The target is the competence protein ComEA from Actinomycetes, possibly a single domain of it: MVHVLGSVREPGIVEVRPGDRVMDAIAEAGGALETADLGGVNLARALVDGEQLYVPAVGEVVPGGPAGAAGPGGAAPGGAAGSGGAGPPSAAGGLVDLNAADAATLETLPGVGPALAARIIAWREQNGPFRAVDELLAVSGIGEKTLAGFRDQVTV

The starting design is a 70-residue helical minibinder: SPRRAEFERIAFRLRRRMRRYPRGSPRWRALRDIYIAYFRQLEREGEELSAEDRYFLAYAYRSAEAERRQ

In silico complex, binder last:
């Protein structure tokens, strides 16, 4: 059995089978929360009976946790984790220009993650600049509800 | 590279695991959401997804969005 803690829907003790991996334990715990940082967890790692599995939240530092990234103390010499970490929030004018924004800027919009940002960019590369905000509905994964969530934050 | 081989192994295992459960069942949805979260993080790290993974990720997103509309 494995004790699943942290950013999962149903923390607690879950039964695991030989050959089960971290991904299987998280699924048994009802799945990861929206706040979970699964990039900090090795999903392919084999489980050890009786271990504790901690699922960190996004932005949380886990002491002694072998997240895929080097820990702060064991970090590459660059605390270089900070280089480019100042990916600038382009807040000039307060609105995000759909035709000029890069993926990182698009990801600042509510409901827009890396996959959606990439689709928005791919769409405008294939179809030319957006002519209206409503053209976002043509992008796969953007529905009326999602668009309404950030409509007031974007411009063409 | 060892990173890409691990990534491909995880992707294959997730897709295979999802086929064990009825579409839309609680376990199927949990695995789908794990797939989405994992690949979103890999894209942030600059990893390139295969065409099959991009296709399945789009399908997973549409499935999740359809459930929220109910």
């Amino acid at each position: 059995m494995v004790h699943v803690l942290g950013s999962v829907r149903e923390p607690g003790i879950v039964e695991v089978r030989p050959g089960d991996r971290v991904m299987d334990a998280i699924a048994e715990a009802g799945g990861a929360l929206e706040t979970a940082d699964l990039g900090g967890v090795n999903l392919a790692r084999a489980l050890v009976d009786g271990e504790q599995l901690y699922v960190p939240a996004v932005g949380e530092v886990v002491p002694g946790g072998p997240a895929g990234a080097a820990g702060p103390g064991g970090a590459a010499p660059g605390g270089a984790a900070g280089s480019g970490g100042a990916g600038p929030p382009s807040a000039a004018g307060g609105l995000v220009d759909l035709n000029a924004a890069d993926a990182a800027t698009l990801e600042t919009l509510p409901g827009v993650g890396p996959a959606l940002a990439a689709r928005i960019i791919a769409w405008r590369e294939q179809n030319g600049p957006f002519r209206a905000v409503d053209e976002l509905l043509a992008v796969s994964g953007i529905g009326e509800k999602t668009l309404a969530g950030f409509r007031d934050q974007v411009t063409v | 590279s060892p990173r890409r081989a691990e990534f491909e192994r995880i992707a294959f295992r997730l897709r295979r695991r999802m086929r064990r459960y009825p579409r839309g069942s609680p376990r199927w949805r949990a695995l789908r959401d794990i797939y989405i979260a994992y690949f979103r993080q890999l894209e942030r790290e600059g990893e390139e997804l295969s065409a099959e993974d991009r296709y399945f990720l789009a399908y997973a997103y549409r499935s999740a969005e359809a459930e929220r509309r109910q």

The site spans a target helix running from Met23 to Glu28, the loops and short helix that follow it, and a second region from around Pro89 to Gln153. Every structure and outcome described here is a model's prediction, untested by experiment.

Probably, changing arginine 17 to leucine in the binder's first helix leaves it with weaker predicted binding. Neither this candidate nor the start has a reliable placement on the target, so contacts cannot explain the loss.

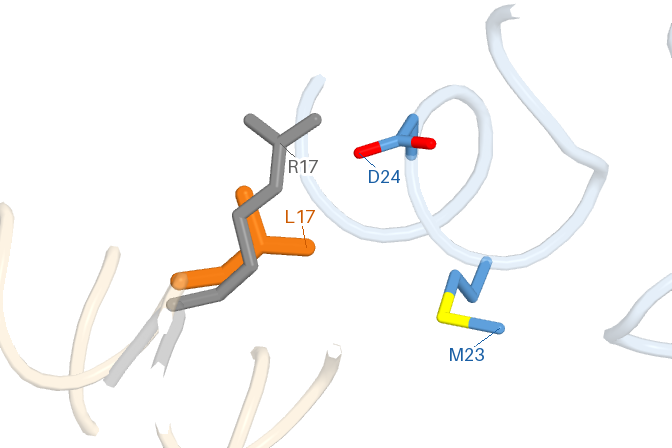
Arginine 17 to leucine near target Met23 and Asp24, with the old side chain gray, the new one orange and target residues blue. Here and below, any dashes link polar atoms that lie close in one sampled model; the discussion ignores those that don't recur across predictions.

The binder bearing leucine 14 to isoleucine, in the same helix, is predicted to stick about as well as the running best. Its placement is still uncertain, and the starting design stays.

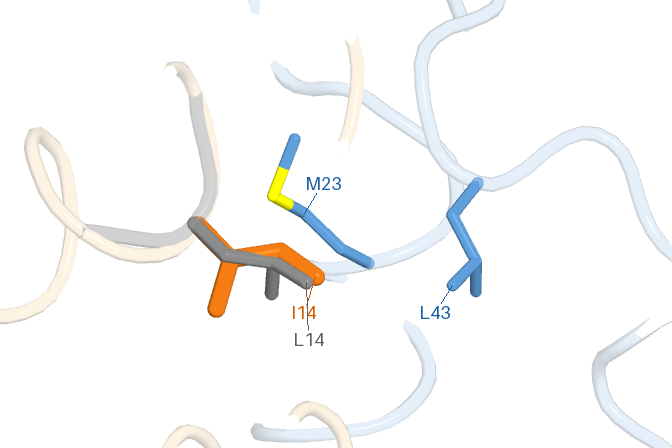
Leucine 14 to isoleucine, with target Met23 and Leu43.

After arginine 13 to leucine in the first helix, together with leucine 31 to tyrosine and alanine 37 to leucine in the second, predicted binding improves greatly. A defined pose emerges. Binder Leu13 rests against target Arg21, Met23 and Ala44. Binder Tyr31 lies on target Met23, Asp24 and Ala27, hydrogen-bonding to the aspartate, while binder Leu37 meets target Ala32, Glu34 and Leu38. Burying this largely nonpolar surface plausibly anchors both helices, and removing an arginine near target Arg21 may ease repulsion. No single substitution can claim the gain, and all three enter the running best.

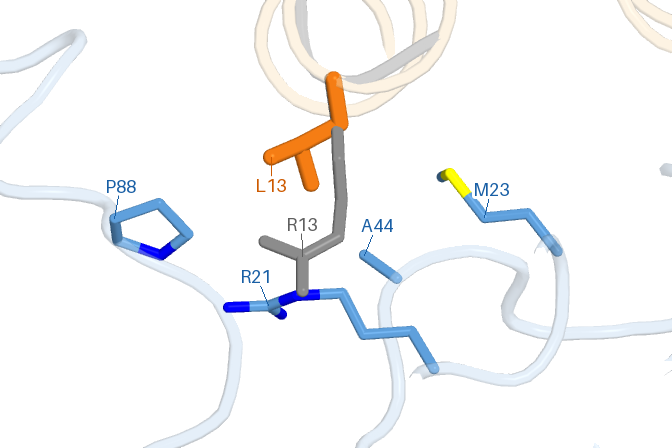
Arginine 13 to leucine, with target Arg21, Met23, Ala44 and Pro88.

Alanine 51 to glutamate, in the third helix, makes little difference to modelled binding. Neither side chain keeps contact with the target. The pose shifts and binder Arg23 moves away from the like charge of target Arg131, without evident benefit, so the alanine stays.

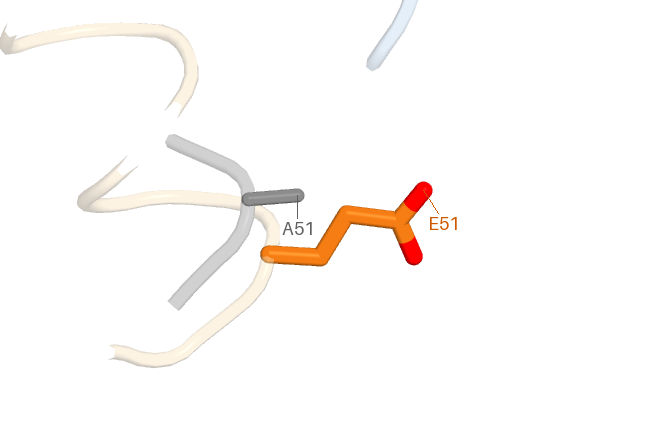
Alanine 51 to glutamate, with no target residue near enough to draw.

With arginine 19 to histidine, in the first helix, the binder is expected to bind much as before. The arginine hydrogen-bonds to the backbone of target Phe130, whereas the histidine bonds to target Asn99 and leans on Pro129. The exchange seems even and is not kept.

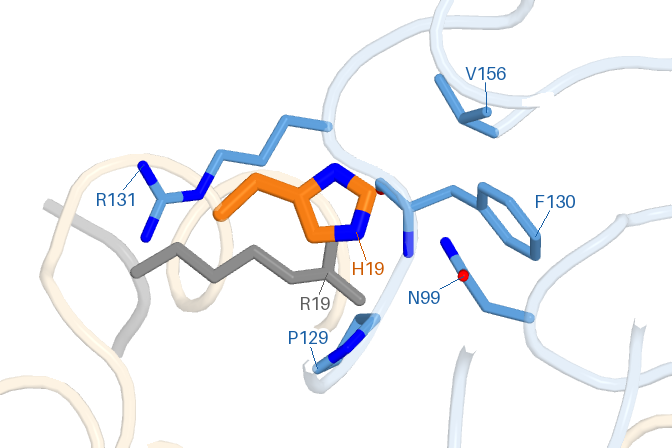
Arginine 19 to histidine, with target Asn99, Pro129, Phe130, Arg131 and Val156.

Provided phenylalanine 39 to isoleucine, arginine 40 to glutamate and leucine 42 to arginine are present in the second helix, the binder's predicted hold tightens. None of these positions steadily touches the target, before or after. Nearby, binder Leu37 trades target Ala32 for Ala36, and binder Gln41 loses contact with target Asp37 and the Gly39 backbone. These changes do not readily explain the gain, which may be indirect. All three are carried forward.

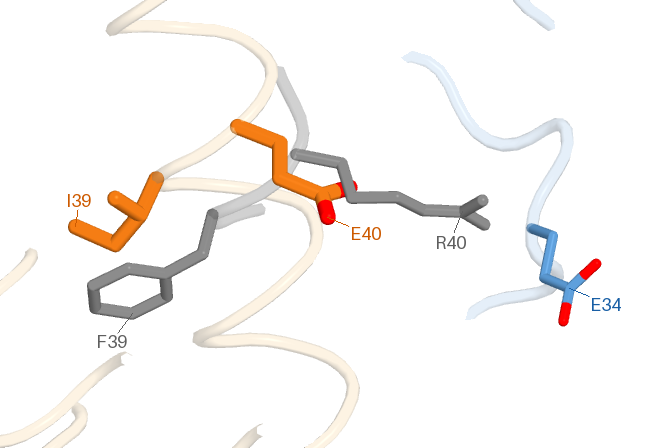
Arginine 40 to glutamate and phenylalanine 39 to isoleucine, with target Glu34.

Isoleucine 10 to valine probably leaves modelled binding about as tight. Both branched side chains reach from the first helix to target Leu43 and Ala44, so the missing carbon appears dispensable. Binder Arg9 also picks up target Ala44, but the running best keeps isoleucine.

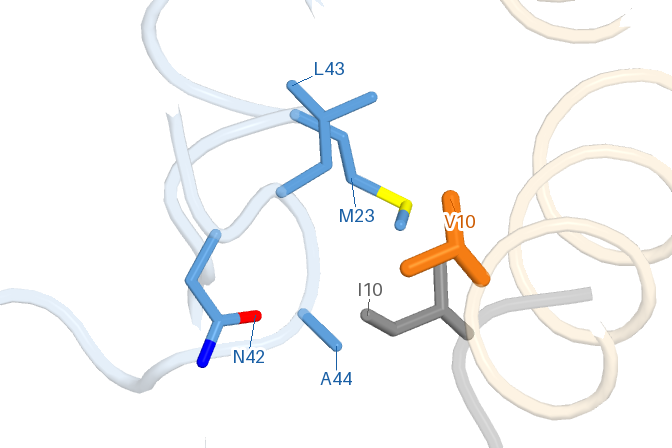
Isoleucine 10 to valine, with target Met23, Asn42, Leu43 and Ala44.

The binder bearing glutamate 6 to methionine, early in the first helix, is predicted to stick better than the running best. The glutamate has no lasting contact, and the methionine only grazes target Asn42, Ala44 and Thr105. However, the pose shifts, bringing binder Arg9 against target Val96 and into hydrogen bonds with the side chain and backbone of target Thr108. A flexible, uncharged residue may let this end of the helix settle closer. The methionine is retained.

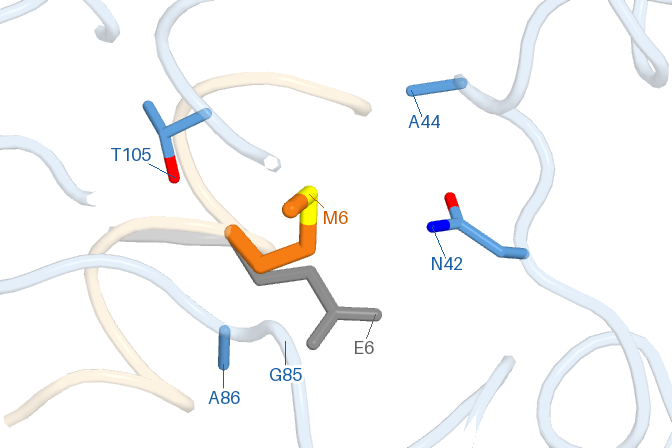
Glutamate 6 to methionine, with target Asn42, Ala44, Gly85, Ala86 and Thr105.

After proline 2 to aspartate, tyrosine 31 to isoleucine and isoleucine 34 to leucine, computed binding deteriorates. Binder position 2 stays clear of the target. Binder Ile31 keeps target Ala27 but loses Asp24, while binder Leu34 keeps target Ile26 and swaps Ala27 for Met23 and Leu38. The pose moves, and binder Arg9 lets go of target Val96 and Thr108. A new salt bridge from binder Arg20 to target Asp20 apparently cannot compensate, and the set is dropped.

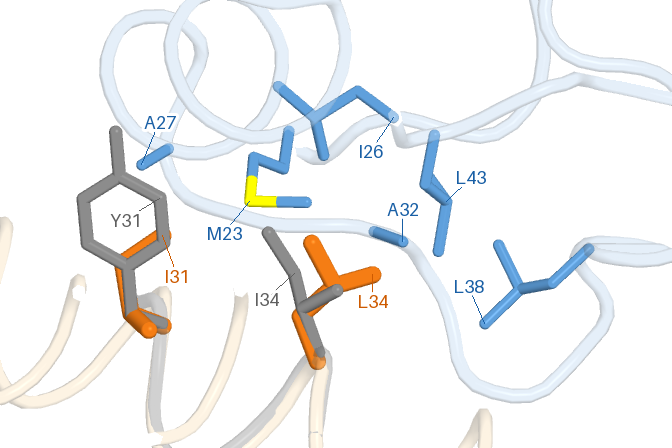
Isoleucine 34 to leucine and tyrosine 31 to isoleucine, with target Met23, Ile26, Ala27, Ala32, Leu38 and Leu43.

Glutamate 8 to tyrosine, in the first helix, makes the binder bind better in the model. Both residues merely brush target Ala91 and Gly94, but binder Met6 now sits firmly against target Thr105. A neutral ring may suit this uncharged loop better than a carboxylate does, though the contacts offer only a partial explanation. This candidate becomes the running best.

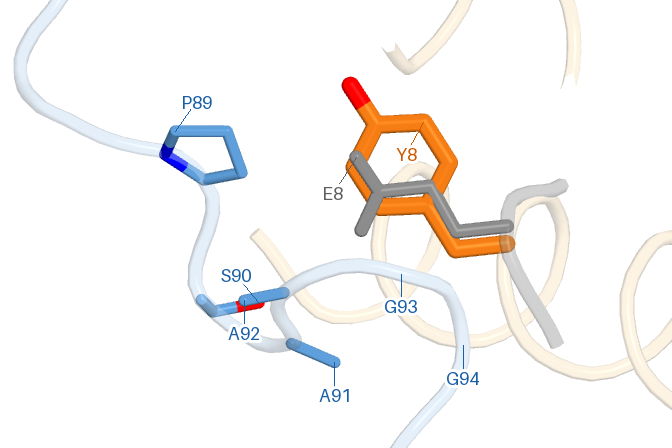
Glutamate 8 to tyrosine, with the target loop from Pro89 to Gly94.

With tyrosine 31 to phenylalanine, the binder is expected to bind about as before. The ring still covers target Asp24 and Ala27 and adds Met23, which binder Arg17 stops touching. Losing the hydrogen bond to target Asp24 costs little, suggesting that the ring matters more than its hydroxyl. Tyrosine stays.

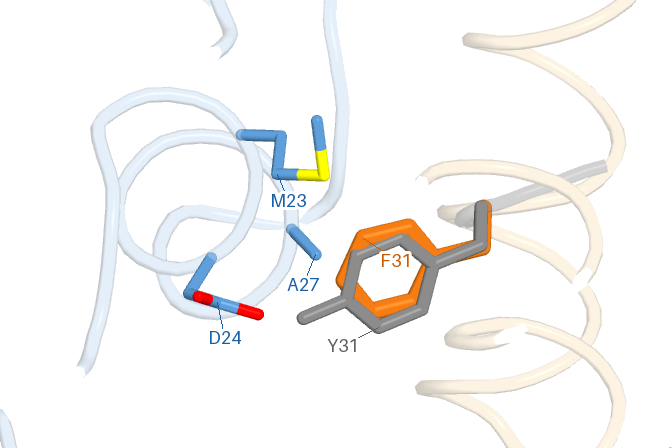
Tyrosine 31 to phenylalanine, with target Met23, Asp24 and Ala27.

Once leucine 37 to tyrosine is present, the predicted hold loosens sharply. The leucine nestles among target Glu34, Ala36 and Leu38. The tyrosine instead meets target Leu38 and Leu43 and hydrogen-bonds to the Gly39 backbone, with the binder in a different pose. The ring is probably too bulky for the original niche, and it is rejected.

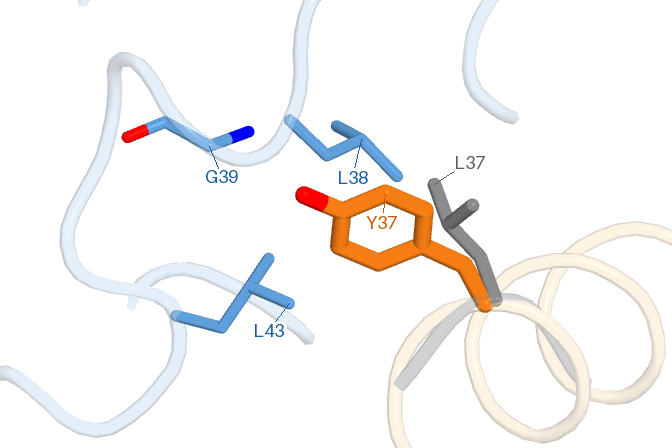
Leucine 37 to tyrosine, with target Leu38, Gly39 and Leu43.

Together, arginine 4 to valine, arginine 27 to asparagine and tyrosine 38 to phenylalanine probably leave modelled binding weaker. Binder position 4 loses a glancing touch on target Pro89. In the second helix, binder Asn27 offers target Glu28 a hydrogen bond in place of a salt bridge, and binder Phe38 keeps target Leu43 but loses Leu38. The shifted pose also pulls binder Met6 off target Ala104, Thr105 and Thr108 and puts binder Arg9 near the like charge of target Arg21. Any of these could contribute, and the running best stands.

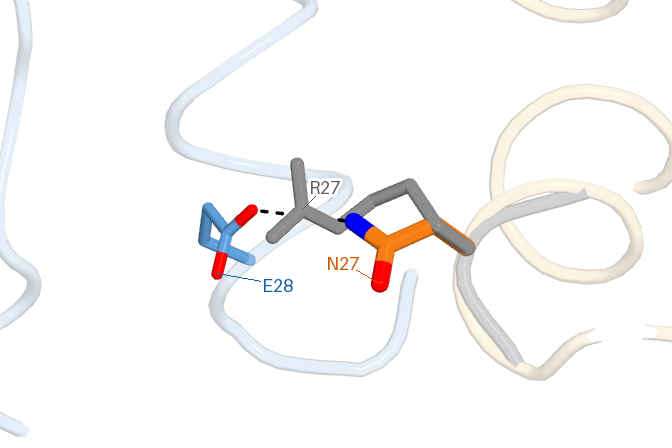
Arginine 27 to asparagine, with target Glu28.

The binder bearing phenylalanine 12 to serine, arginine 27 to glutamine and glutamate 52 to serine is predicted to stick worse than the running best. Binder Phe12 covers target Gly94 and Gln153, whereas the small serine only skims target Asp97. Binder Gln27 gives up the salt bridge to target Glu28, and binder Ser52 loses a faint contact with target Gly93. Binder Met6 again leaves its patch. Lost packing and charge pairing plausibly add up, and nothing is kept.

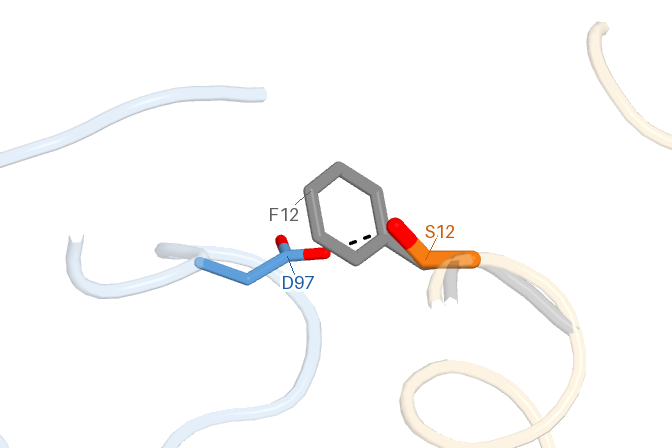
Phenylalanine 12 to serine, with target Asp97.

After proline 2 to alanine, alanine 5 to leucine and leucine 13 to phenylalanine, all in the first helix, computed binding deteriorates greatly. The first two lose light touches on target Asp102 and Ser90, respectively. Binder Phe13 keeps target Met23 and adds Arg21, but the pose shifts and binder Met6 disengages. The larger ring may wedge the helix outward, although its effect is not isolated. The candidate is discarded.

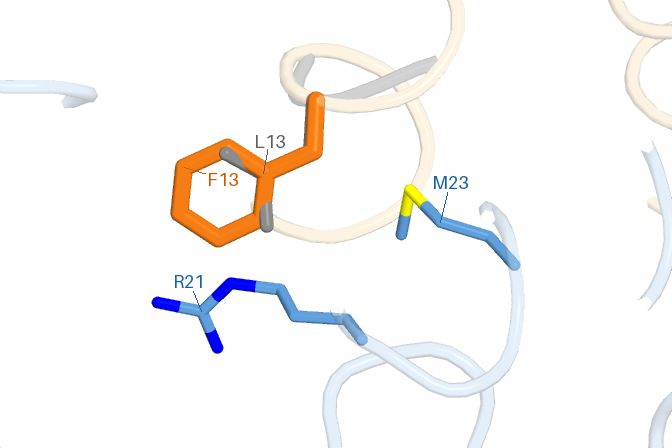
Leucine 13 to phenylalanine, with target Arg21 and Met23.

Tyrosine 8 to threonine, arginine 15 to glutamine and leucine 37 to isoleucine jointly make the binder bind worse in the model. Binder Thr8 falls short of the target loop, and binder Gln15 loses the arginine's hydrogen bond to the backbone of target Gly93. Binder Ile37 keeps target Leu38 but exchanges Glu34 and Ala36 for Ala32, while binder Met6 slips off its patch. Shorter side chains may fail to steady the first helix against the loop. The running best is unchanged.

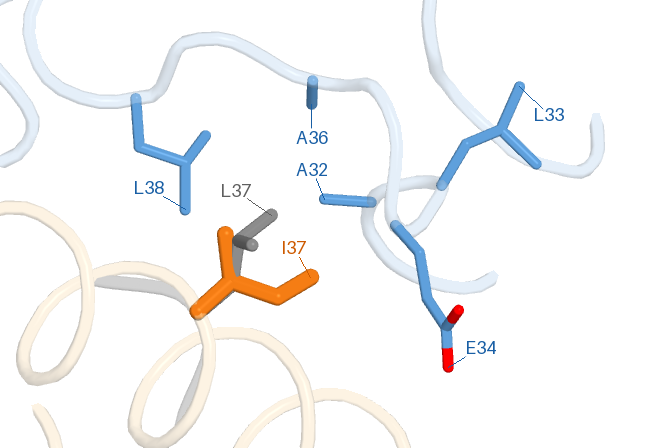
Leucine 37 to isoleucine, with target Ala32, Leu33, Glu34, Ala36 and Leu38.

With methionine 6 to isoleucine, arginine 27 to lysine and tyrosine 31 to methionine, the binder is expected to bind less avidly. Binder Ile6 no longer reaches target Ala104, Thr105 or Thr108, and binder Arg9 loses target Val96 and Thr108. Binder Lys27 preserves the salt bridge to target Glu28, but binder Met31 touches only target Met23. New contacts from binder Arg17 and Arg19 to target Gly19 and Val156, respectively, seem insufficient, and the set is not adopted.

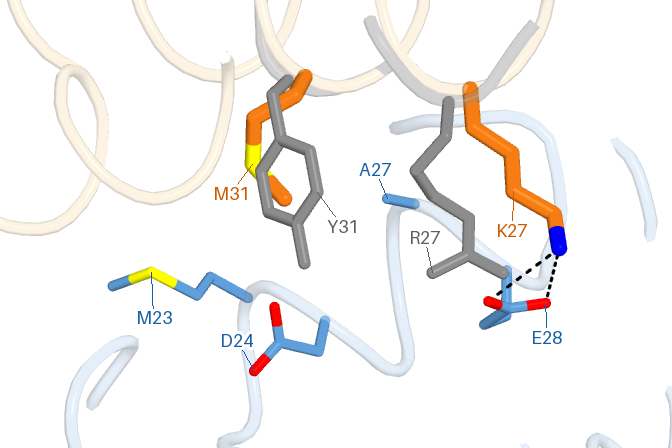
Tyrosine 31 to methionine and arginine 27 to lysine, with target Met23, Asp24, Ala27 and Glu28.

When leucine 37 to methionine is present, the predicted hold loosens. The methionine keeps target Glu34 and Leu38 and trades Ala36 for Ala32 and Leu33. Contacts alone do not explain the decline, though a flexible chain may fit less snugly than a compact, branched one. Leucine stays.

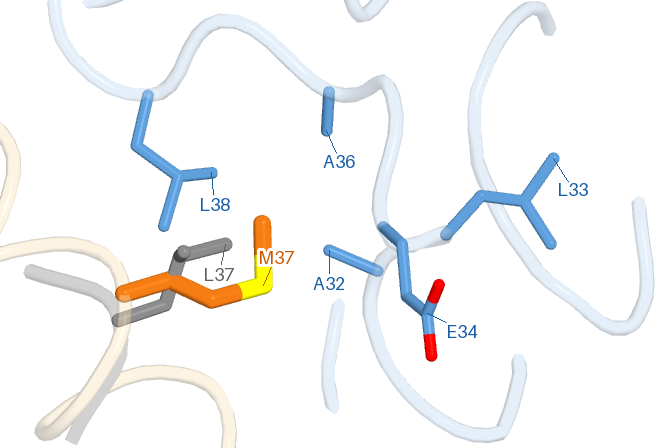
Leucine 37 to methionine, with target Ala32, Leu33, Glu34, Ala36 and Leu38.

The best design overall is the candidate that introduces Tyr8, with a confidently modelled interface and far better predicted binding than the start. It also carries Met6, Leu13, Tyr31, Leu37, Ile39, Glu40 and Arg42: SPRRAMFYRIAFLLRRRMRRYPRGSPRWRAYRDIYILYIEQREREGEELSAEDRYFLAYAYRSAEAERRQ

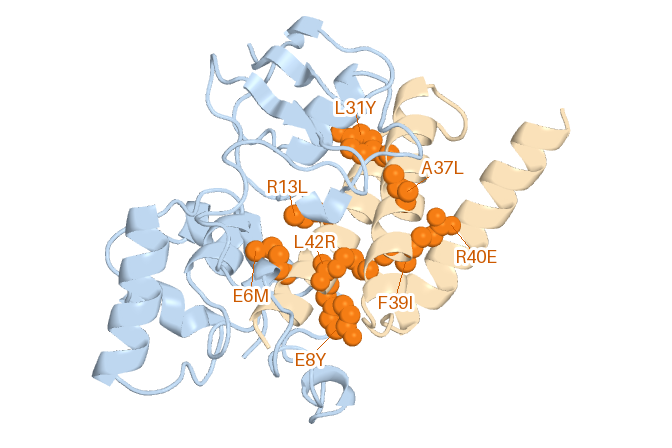
The final complex, with the target pale blue, the binder pale orange and side chains that differ from the start as orange spheres.

The predictions favor a binder that lays two helices across this target. In the first, binder Leu13 and Leu14 cover target Met23, and isoleucine or valine at 10 meets target Leu43 and Ala44. Binder Met6 lies on target Ala104, Thr105 and Thr108, with tyrosine preferred over glutamate at 8 and Phe12 against target Gly94 and Gln153. Binder arginines supply the polar links: Arg9 to target Thr108 and Gln153, Arg15 to the Gly93 backbone, Arg16 to Asp152 and Arg17 to Asp24.

In the second helix, the predictions favor an aromatic ring at 31 over target Asp24 and Ala27, and leucine at 37 beside target Leu38. They also lean toward a positive charge at 27 facing target Glu28, isoleucine at 34 and tyrosine at 38, although these positions change only in combination with others. They disfavor methionine and especially tyrosine at 37, and combinations that pull binder Met6 or Arg9 away from the patch around target Thr108.